What makes a nanobody suit one face of an outer membrane protein

The target is an outer membrane protein with a beta-barrel domain, from Larkinella.

Target sequence: MIQLNCIMRRGIVVGVFFLLTSASTLFAQQRWSAGPRIGVNVSSLYGKSSYYNAKAGLVAGAFVSYSAINHFGISADVLYSQRGGKYNNPGDRSSHVQHLNYLEIPVVARYYLTLSGNFRPNLFIGPSLGVLLNSKRTDAINQGQSYPDSKTNEEFEPLDLGATGGFQANFKVKNKQRFLIDARYNLGLTNVRVNSSPWLGNSTFSFTLGYSFGIGRRY

Starting nanobody, with residues numbered sequentially along the chain: QVQLVESGGGLVQTGGSLRLSCAASGRTFGISSMGWFRQAPGKEREFVSSIYWLTGTTFYANSVKGRFTISRDNAKNTVYLQMNSLKAEDTAVYYCAARLIGIGRSKDEDGYVYWGQGTQVTVSS

Folding the sequences together gives this model.
């Protein structure tokens, strides 16, 4: 009776200790990171007749990333992304700047070229969702006549589904802190214009700088 | 001031086609969109289709999607409505209208300040 009670208490304590230490090591091996990024876009609108040229814009937001023990990782961003294009049709002497400002949510798989260390370059690809926040047309000219700036939210779809791919240079700065240089291309795969209007898609190159704060002992 | 002149209405059998034209003249640089509205006897005027003047972005009522096509000729300041697969319920007076920049939405009648006199479209069985 007493000897069995001692064995059971030791087994329970060992079992609880193993469970607690196992859970602690799982959390300590967690390879999450998060942080801000900011940068510039060079964007255009592609489609039939290709009258759109590149437009500069701002991109800024935050990300979260998971880096597995192997070469693979996954990340998601929430970005404010200024897109659009500069329209110029010499045939009818018309031009304007189309602004399309999105909340962009890319979710990408990453392949790290190194398993660890001070330099962790990686390639990534994945889907993206853009949510149109606002749009406007500025500097509008038609047949040589100037037009006032106008809101254009009605002319564009609220959602943009696309694909993002690119490269990241990833540098250790301090313990659990990394500096990120990111170059990516986002290709819109859905028509940005409403109601079966002639097809246009987003085409965006982004160059960003980011800073990563690691969570867990293995980042 | 902007003047709108419609043409192309008439009588057609069910399944037939008509092409309406609306020529705009005067001070057109402040127009954001042009549209077609229709009014059947005893009914309220309803939206049919609209097109943005600068970009050619189009809008359609659900009842006409896939059958009607709106287009513009920027050089001639003219808007067209190609009406295919006409049905008896398409019988109405069709009005061309122009909306100013900064007023309303292209699908809402309230923003349209210039109107044509209308053209009759009759679809017989």
């Amino acid at each position: 009776m007493i000897q069995l009670n001692c064995i059971m208490r030791r087994g329970i304590v060992v079992g609880v200790f193993f469970l607690l230490t196992s859970a602690s090591t799982l959390f300590a091996q967690q390879r999450w990171s998060a942080g801000p990024r900011i940068g510039v876009n060079v964007s255009s609108l592609y489609g039939k007749s290709s009258y759109y040229n590149a437009k500069a814009g701002l991109v800024a937001g935050a990300f979260v990333s998971y880096s597995a023990i192997n070469h693979f990782g996954i990340s998601a961003d929430v970005l404010y992304s200024q897109r659009g294009g500069k329209y110029n049709n010499p045939g009818d002497r018309s031009s304007h700047v189309q602004h399309l400002n999105y909340l962009e949510i890319p979710v990408v798989a990453r392949y790290y070229l190194t398993l660890s260390g001070n330099f962790r370059p990686n390639l990534f690809i994945g889907p993206s969702l853009g949510v149109l926040l606002n749009s406007k047309r500025t500097d509008a000219i038609n047949q040589g006549q100037s037009y006032p700036d106008s809101k254009t939210n009605e002319e564009f779809e609220p959602l943009d589904l696309g694909a993002t791919g690119g490269f990241q240079a990833n540098f250790k700065v301090k313990n659990k802190q990394r500096f990120l240089i990111d170059a990516r291309y986002n290709l819109g795969l859905t028509n940005v214009r409403v109601n079966s209007s002639p097809w246009l898609g987003n085409s965006t190159f982004s160059f960003t700088l980011g800073y990563s704060f690691g969570i867990g002992r293995r980042y | 001031q902007v003047q709108l002149v419609e043409s192309g209405g008439g009588l057609v059998q069910t399944g037939g086609s008509l092409r309406l034209s609306c020529a705009a003249s005067g001070r057109t640089f402040g127009i954001s969109s042009m549209g077609w509205f229709r009014q059947a006897p005893g009914k309220e005027r309803e939206f049919v289709s609209s097109i943005y003047w600068l970009t050619g972005t189009t809008f359609y009522a659900n009842s006409v999607k896939g059958r009607f096509t709106i287009s513009r000729d920027n050089a001639k300041n003219t808007v067209y409505l190609q009406m295919n697969s006409l049905k008896a319920e398409d019988t109405a007076v069709y009005y061309c209208a122009a909306r100013l920049i900064g007023i309303g939405r292209s699908k809402d009648e309230d923003g349209y300040v210039y109107w044509g006199q209308g053209t009759q479209v009759t679809v017989s069985s």

Nobody has made or tested any binder described here; the structures are computed and the effects on binding are predictions.

Suppose three mutations arrive together: p.Phe29Ser in CDR1, p.Thr57Ser in CDR2 and p.Ser106Asp in CDR3. Do they make this nanobody a weaker binder of the target? Yes, a far weaker one, by prediction, so the starting nanobody remains the working design. In it, Phe29 packs against target Tyr147, Thr57 hydrogen-bonds to target Glu155, and Ser106 hydrogen-bonds to target Glu154. The model cannot place the altered candidate with confidence, so its new contacts are unknown. One likely problem is charge, since Asp106 would bring a negative group towards the negative Glu154, but the three changes cannot be separated.

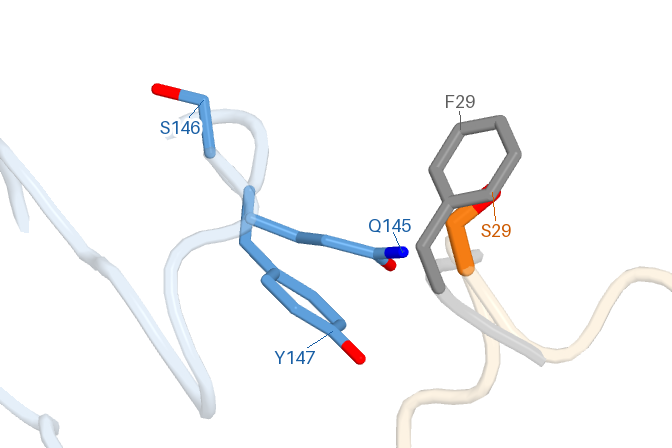
p.Phe29Ser, with the old side chain in gray, the new one in orange and target residues Gln145, Ser146 and Tyr147 in blue, the variant being laid onto the earlier design's pose. These views use one predicted model apiece and draw its polar contacts as dashes; the text follows the consensus of the predictions, so the two can differ.

Does combining p.Gly30Ser in CDR1, p.Leu54Gly in CDR2 and p.Ile101Gln in CDR3 compromise recognition of the target? Yes, recognition is expected to be badly compromised, and the working design is unchanged. Leu54 packs on target Asn142 and Tyr147, and Ile101 on target Pro148 and Ser150, while Gly30 only brushes Tyr147. No reliable arrangement emerges for the candidate. Glycine has no side chain to replace leucine's greasy surface, which may contribute, though the trio doesn't show which mutation matters most.

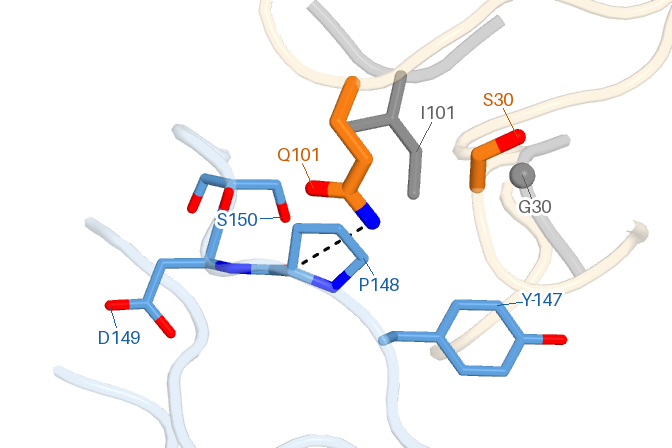
p.Ile101Gln and p.Gly30Ser, shown with target residues Tyr147, Pro148, Asp149 and Ser150.

Now a single mutation in CDR2, p.Thr57Met. Is binding gained or reduced? Reduced, and by a large margin in the prediction; Thr57 stays. Threonine at this position both hydrogen-bonds to and packs on target Glu155. With methionine, the computed complex is too uncertain to read. Methionine's side chain is longer and nonpolar, so a probable reason is that it cannot replace the polar partnership with the charged glutamate. Because nothing else changes, the loss belongs to this substitution.

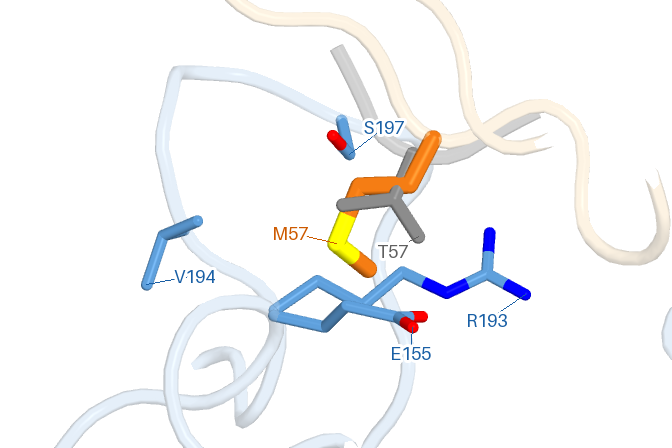
p.Thr57Met, shown with target residues Glu155, Arg193, Val194 and Ser197.

One residue along CDR2, how would you classify p.Thr58Tyr: affinity-enhancing, affinity-reducing or neutral toward the target? Affinity-enhancing, according to the prediction, and Tyr58 is carried forward. Curiously, the listed contact is the same before and after: residue 58 uses its backbone to hydrogen-bond to target Asn195. That contact doesn't explain the gain. Tyrosine does offer a much larger, aromatic side chain than threonine, which might help at the surface, but here that remains a guess.

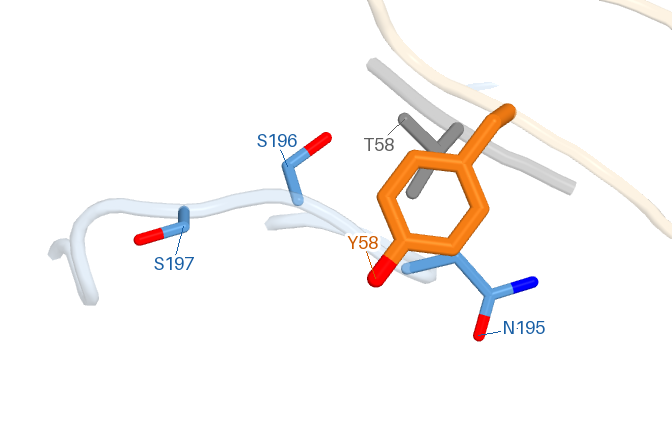
p.Thr58Tyr, shown with target residues Asn195, Ser196 and Ser197.

With Tyr58 in place, what is the binding consequence of p.Phe29Ala, p.Ile101Ser and p.Ser106Tyr together? Essentially unaltered binding, the model predicts, so none of the three is kept. Ala29 still packs on target Tyr147. Ser101 makes only slight contact with target Pro148 and Ser150, where Ile101 packed. Tyr106 gives up the hydrogen bonds to target Glu154 but packs against it, and Phe59 no longer touches that glutamate. Meanwhile, the binder's Arg99 forms a salt bridge with Glu154. That attraction between opposite charges may offset some of the losses.

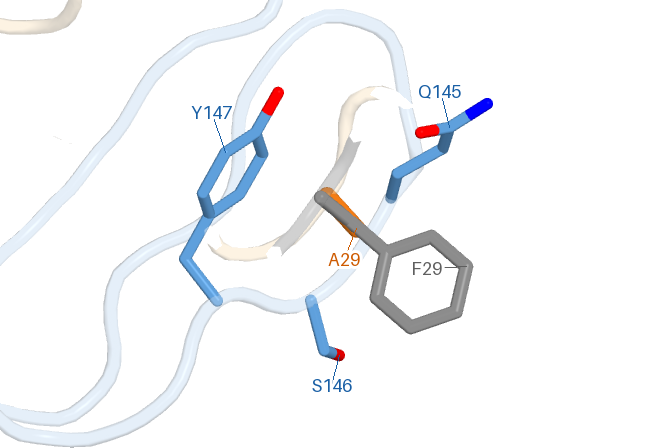
p.Phe29Ala, shown with target residues Gln145, Ser146 and Tyr147.

Does p.Phe29Leu, alone in CDR1, make this nanobody a weaker binder? Not weaker, just about equivalent in the prediction, and Phe29 remains in the working design. Leu29 packs on target Tyr147 as phenylalanine does. Elsewhere, the binder's Trp53 loses a hydrogen bond to the same tyrosine. Leucine and phenylalanine are both nonpolar, which probably explains why one can stand in for the other with little net effect.

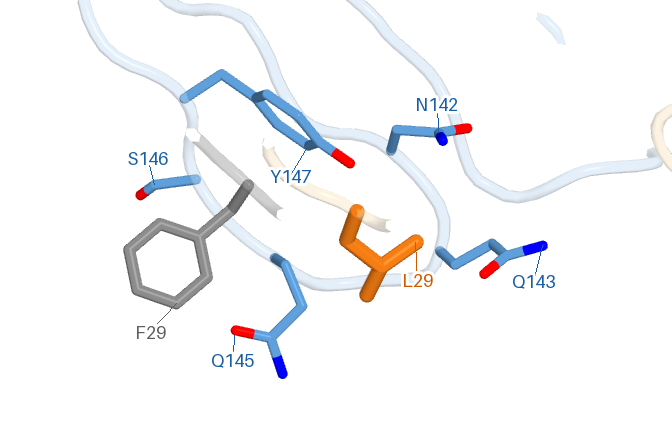
p.Phe29Leu, shown with target residues Asn142, Gln143, Gln145, Ser146 and Tyr147.

In CDR2, does p.Leu54Ile compromise recognition of the target? No, recognition is predicted to be about the same, and Leu54 is retained. Leucine packs on target Asn142 and Tyr147; isoleucine keeps Tyr147 but exchanges Asn142 for target Arg137. The two side chains are similar in size and equally greasy, so a near-even trade is a reasonable reading.

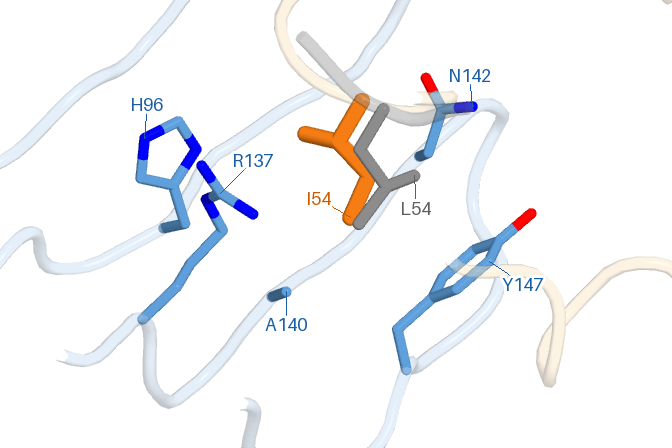
p.Leu54Ile, shown with target residues His96, Arg137, Ala140, Asn142 and Tyr147.

Is binding gained or reduced with p.Phe59Asn, near the end of CDR2? Reduced, and severely, in the model's estimate, so Phe59 stays. In the working design this phenylalanine packs on target Glu154 and Val194. The asparagine version gives no trustworthy placement on the target. Asparagine is smaller, polar and not aromatic, so it probably cannot supply the same nonpolar surface beside Val194. This is a lone substitution, so the drop can be assigned to it.

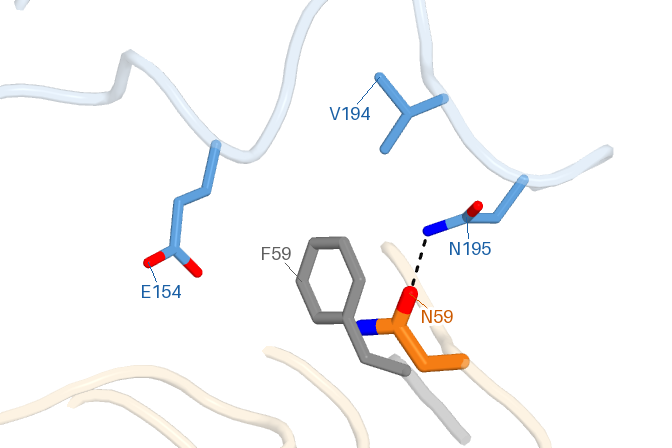
p.Phe59Asn, shown with target residues Glu154, Val194 and Asn195.

Would you call p.Thr55Gly, also in CDR2, affinity-enhancing, affinity-reducing or neutral? Neutral, or close to it, by prediction; the working design keeps Thr55. Glycine loses the hydrogen bond to target Glu155 but retains the backbone hydrogen bond to target Arg193. Other binder residues pick up contacts: Thr28 and Tyr58 make backbone hydrogen bonds to target Tyr147 and Ser197, and Leu54 packs on target Arg137. These additions may make up for the missing side chain.

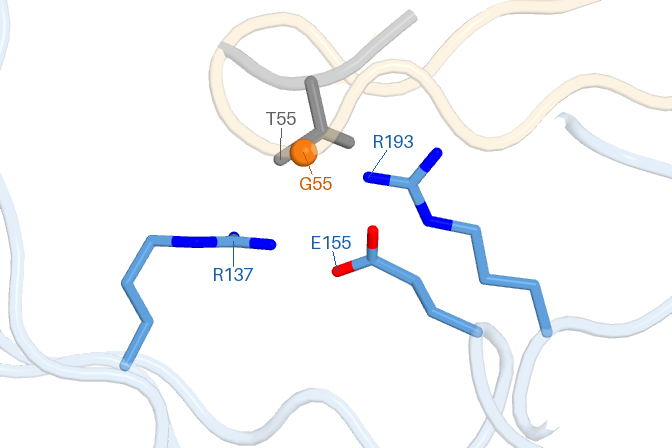
p.Thr55Gly, shown with target residues Arg137, Glu155 and Arg193.

What happens to binding when p.Thr28Ala in CDR1 joins p.Thr55His and p.Thr57Asn in CDR2? Binding is expected to be much reduced, and all three threonines stay. Thr28 has only a light touch on target Tyr147. Thr55 and Thr57 both hydrogen-bond to target Glu155, and Thr55 also reaches target Arg193 through its backbone. The candidate can't be positioned confidently. Histidine and asparagine are both polar, so polarity alone evidently isn't enough; their different sizes may matter, but the combination leaves the cause open.

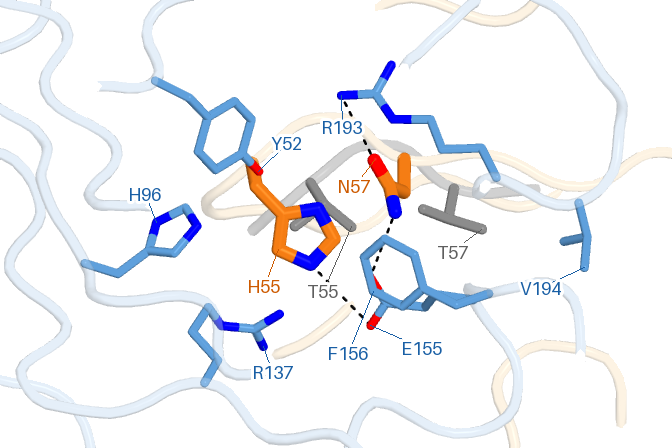
p.Thr55His and p.Thr57Asn, shown with target residues including Arg137, Glu155, Arg193 and Val194.

Consider p.Tyr52Lys and p.Phe59His in CDR2 with p.Ile101Trp in CDR3. Do they make a weaker binder? Yes, much weaker in the prediction, and the working design stands. Tyr52 hydrogen-bonds to target Glu154 and packs on both Glu154 and Glu155; Phe59 packs on Glu154 and Val194; Ile101 packs on Pro148 and Ser150. The model finds no dependable pose after the changes. Lysine's positive charge might have been expected to suit two glutamates, yet it doesn't rescue this set. Replacing Phe59 with a more polar residue may be part of the trouble, but the trial doesn't isolate it.

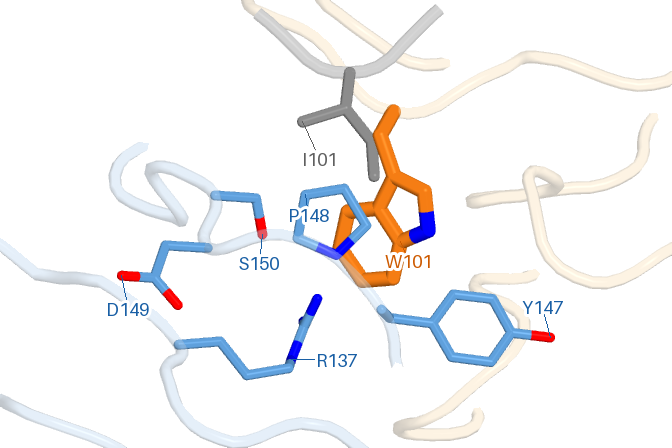
p.Ile101Trp, shown with target residues Arg137, Tyr147, Pro148, Asp149 and Ser150.

Back in CDR1, does p.Phe29Thr, by itself, compromise recognition? No, recognition is predicted to improve greatly, and Thr29 enters the working design. Phe29 packs on target Tyr147; Thr29 packs on both Tyr147 and Gln145. Leu54 also gains packing on target Arg137, and the framework residue Asn74 gains a hydrogen bond to target Asp92. Threonine is smaller than phenylalanine and carries a polar group, which plausibly suits a spot beside the polar Gln145.

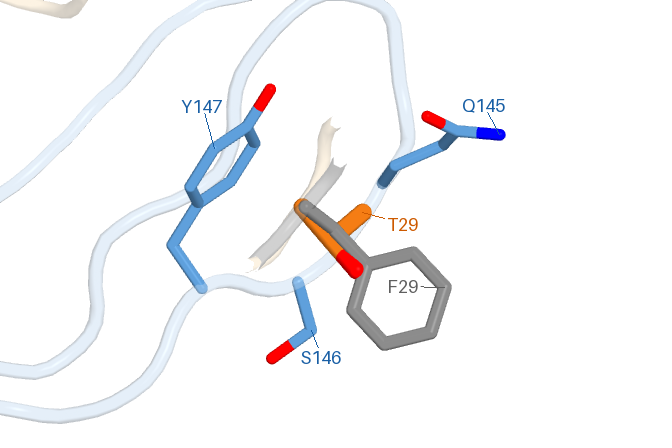
p.Phe29Thr, shown with target residues Gln145, Ser146 and Tyr147.

Is binding gained or reduced when p.Tyr52Val and p.Thr55Ser in CDR2 are paired with p.Ser106Ala in CDR3? Gained, the model predicts, and all three are carried forward. Val52 keeps its packing on target Glu155 but loses its contacts with Glu154. Ser55 keeps the hydrogen bond to Glu155 and adds a backbone one to target Arg193. Ala106 retains only its backbone hydrogen bond to Glu154. Tyr58 leaves Asn195 but packs on target Ser196 and Pro198 and makes a backbone hydrogen bond to Ser197. The wider contact around that aromatic residue may help, though credit can't be divided among the three mutations.

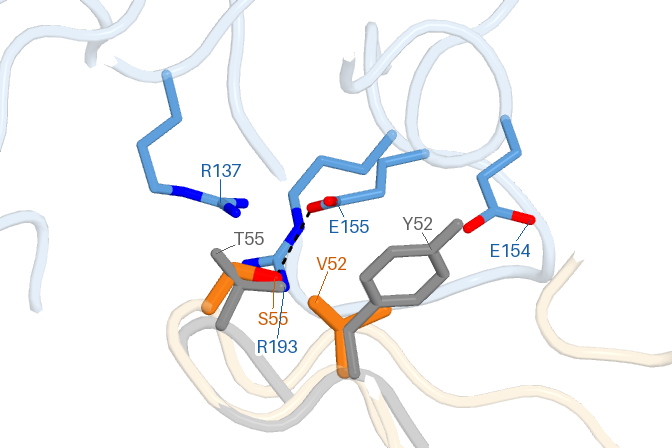
p.Thr55Ser and p.Tyr52Val, shown with target residues Arg137, Glu154, Glu155 and Arg193.

How would you classify p.Thr29Phe, p.Leu54Phe and p.Tyr58Thr, taken together: enhancing, reducing or neutral? Strongly affinity-reducing, by prediction, so the working design keeps Thr29, Leu54 and Tyr58. Phe29 still packs on target Gln145 and Tyr147, and Phe54 even adds target Ala140. Thr58, however, loses the contacts with Ser196, Ser197 and Pro198, leaving a backbone hydrogen bond to Asn195. Trp53 also loses its contacts with Tyr147, and Thr57 its hydrogen bond to Arg193. Threonine's smaller side chain probably cannot cover what Tyr58 covered, but the other two changes may share the blame.

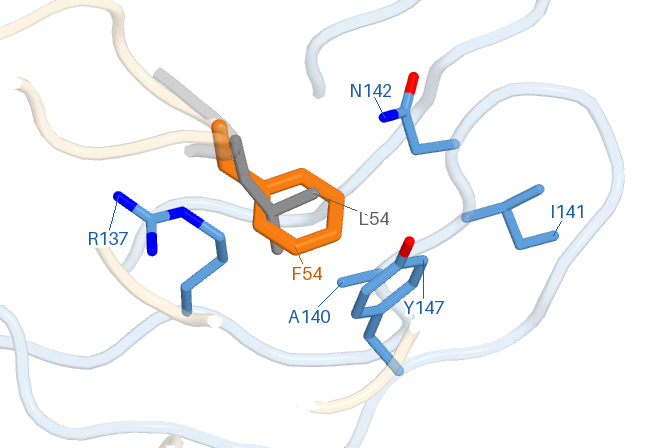
p.Leu54Phe, shown with target residues Arg137, Ala140, Ile141, Asn142 and Tyr147.

What is the binding consequence of p.Trp53Tyr in CDR2 with p.Arg105His and p.Ala106Arg in CDR3? Greatly reduced binding, the prediction says, and none is adopted. Tyr53 still packs on target Tyr147 but lacks tryptophan's hydrogen bond to it. His105, like Arg105, only grazes target Glu154. Arg106 replaces a backbone hydrogen bond to Glu154 with packing and a salt bridge. The binder's Arg99 already pairs with that glutamate, so another positive charge may add little. The contacts alone don't account for so large a fall.

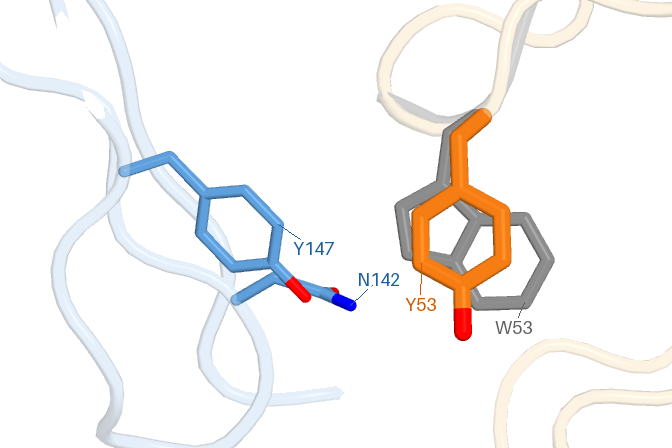
p.Trp53Tyr, shown with target residues Asn142 and Tyr147.

The best design overall therefore carries p.Phe29Thr, p.Tyr52Val, p.Thr55Ser, p.Thr58Tyr and p.Ser106Ala, and is predicted to bind far better than the starting nanobody: QVQLVESGGGLVQTGGSLRLSCAASGRTTGISSMGWFRQAPGKEREFVSSIVWLSGTYFYANSVKGRFTISRDNAKNTVYLQMNSLKAEDTAVYYCAARLIGIGRAKDEDGYVYWGQGTQVTVSS

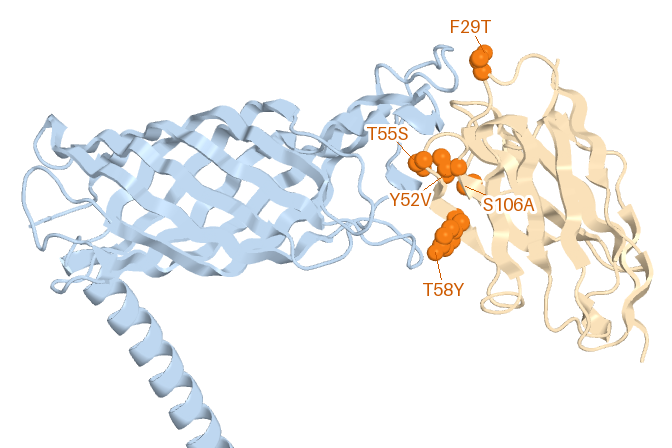
The whole final complex, with the target in pale blue, the binder in pale orange and the side chains that differ from the start as orange spheres.

What, then, does this target want from a binder? The predictions favor a CDR2 that does most of the work. Position 59 calls for a large aromatic, nonpolar side chain against Glu154 and Val194; asparagine alone is very costly there. Position 57 favors threonine, which hydrogen-bonds to Glu155, and methionine alone is a poor substitute. Position 58 favors tyrosine, which in the final design spans Ser196, Ser197 and Pro198. Position 54 wants a medium-sized greasy residue near Arg137 and Tyr147, with leucine and isoleucine about equal. Position 55 is more forgiving: glycine is tolerated, and serine sits in the best design.

In CDR1, threonine at position 29 is the clearest single gain, beside Gln145 and Tyr147. Alanine, within a trio, and leucine merely hold level with phenylalanine. Serine appears only in a failing trio, so its own effect is unknown.

Other lessons are less certain because the mutations came in groups. Trp53 is best left alone, with its packing and hydrogen bond to Tyr147. Near Glu154, Arg99 provides a matching positive charge and position 106 accepts a small alanine, while aspartate and arginine there appear only in failing sets. Ile101 packs on Pro148, and nothing tried in its place brought a gain. The predictions favor avoiding added negative charge near Glu154 and Glu155, and avoiding the loss of nonpolar surface at positions 54 and 59. They also caution that a new salt bridge doesn't guarantee a better binder.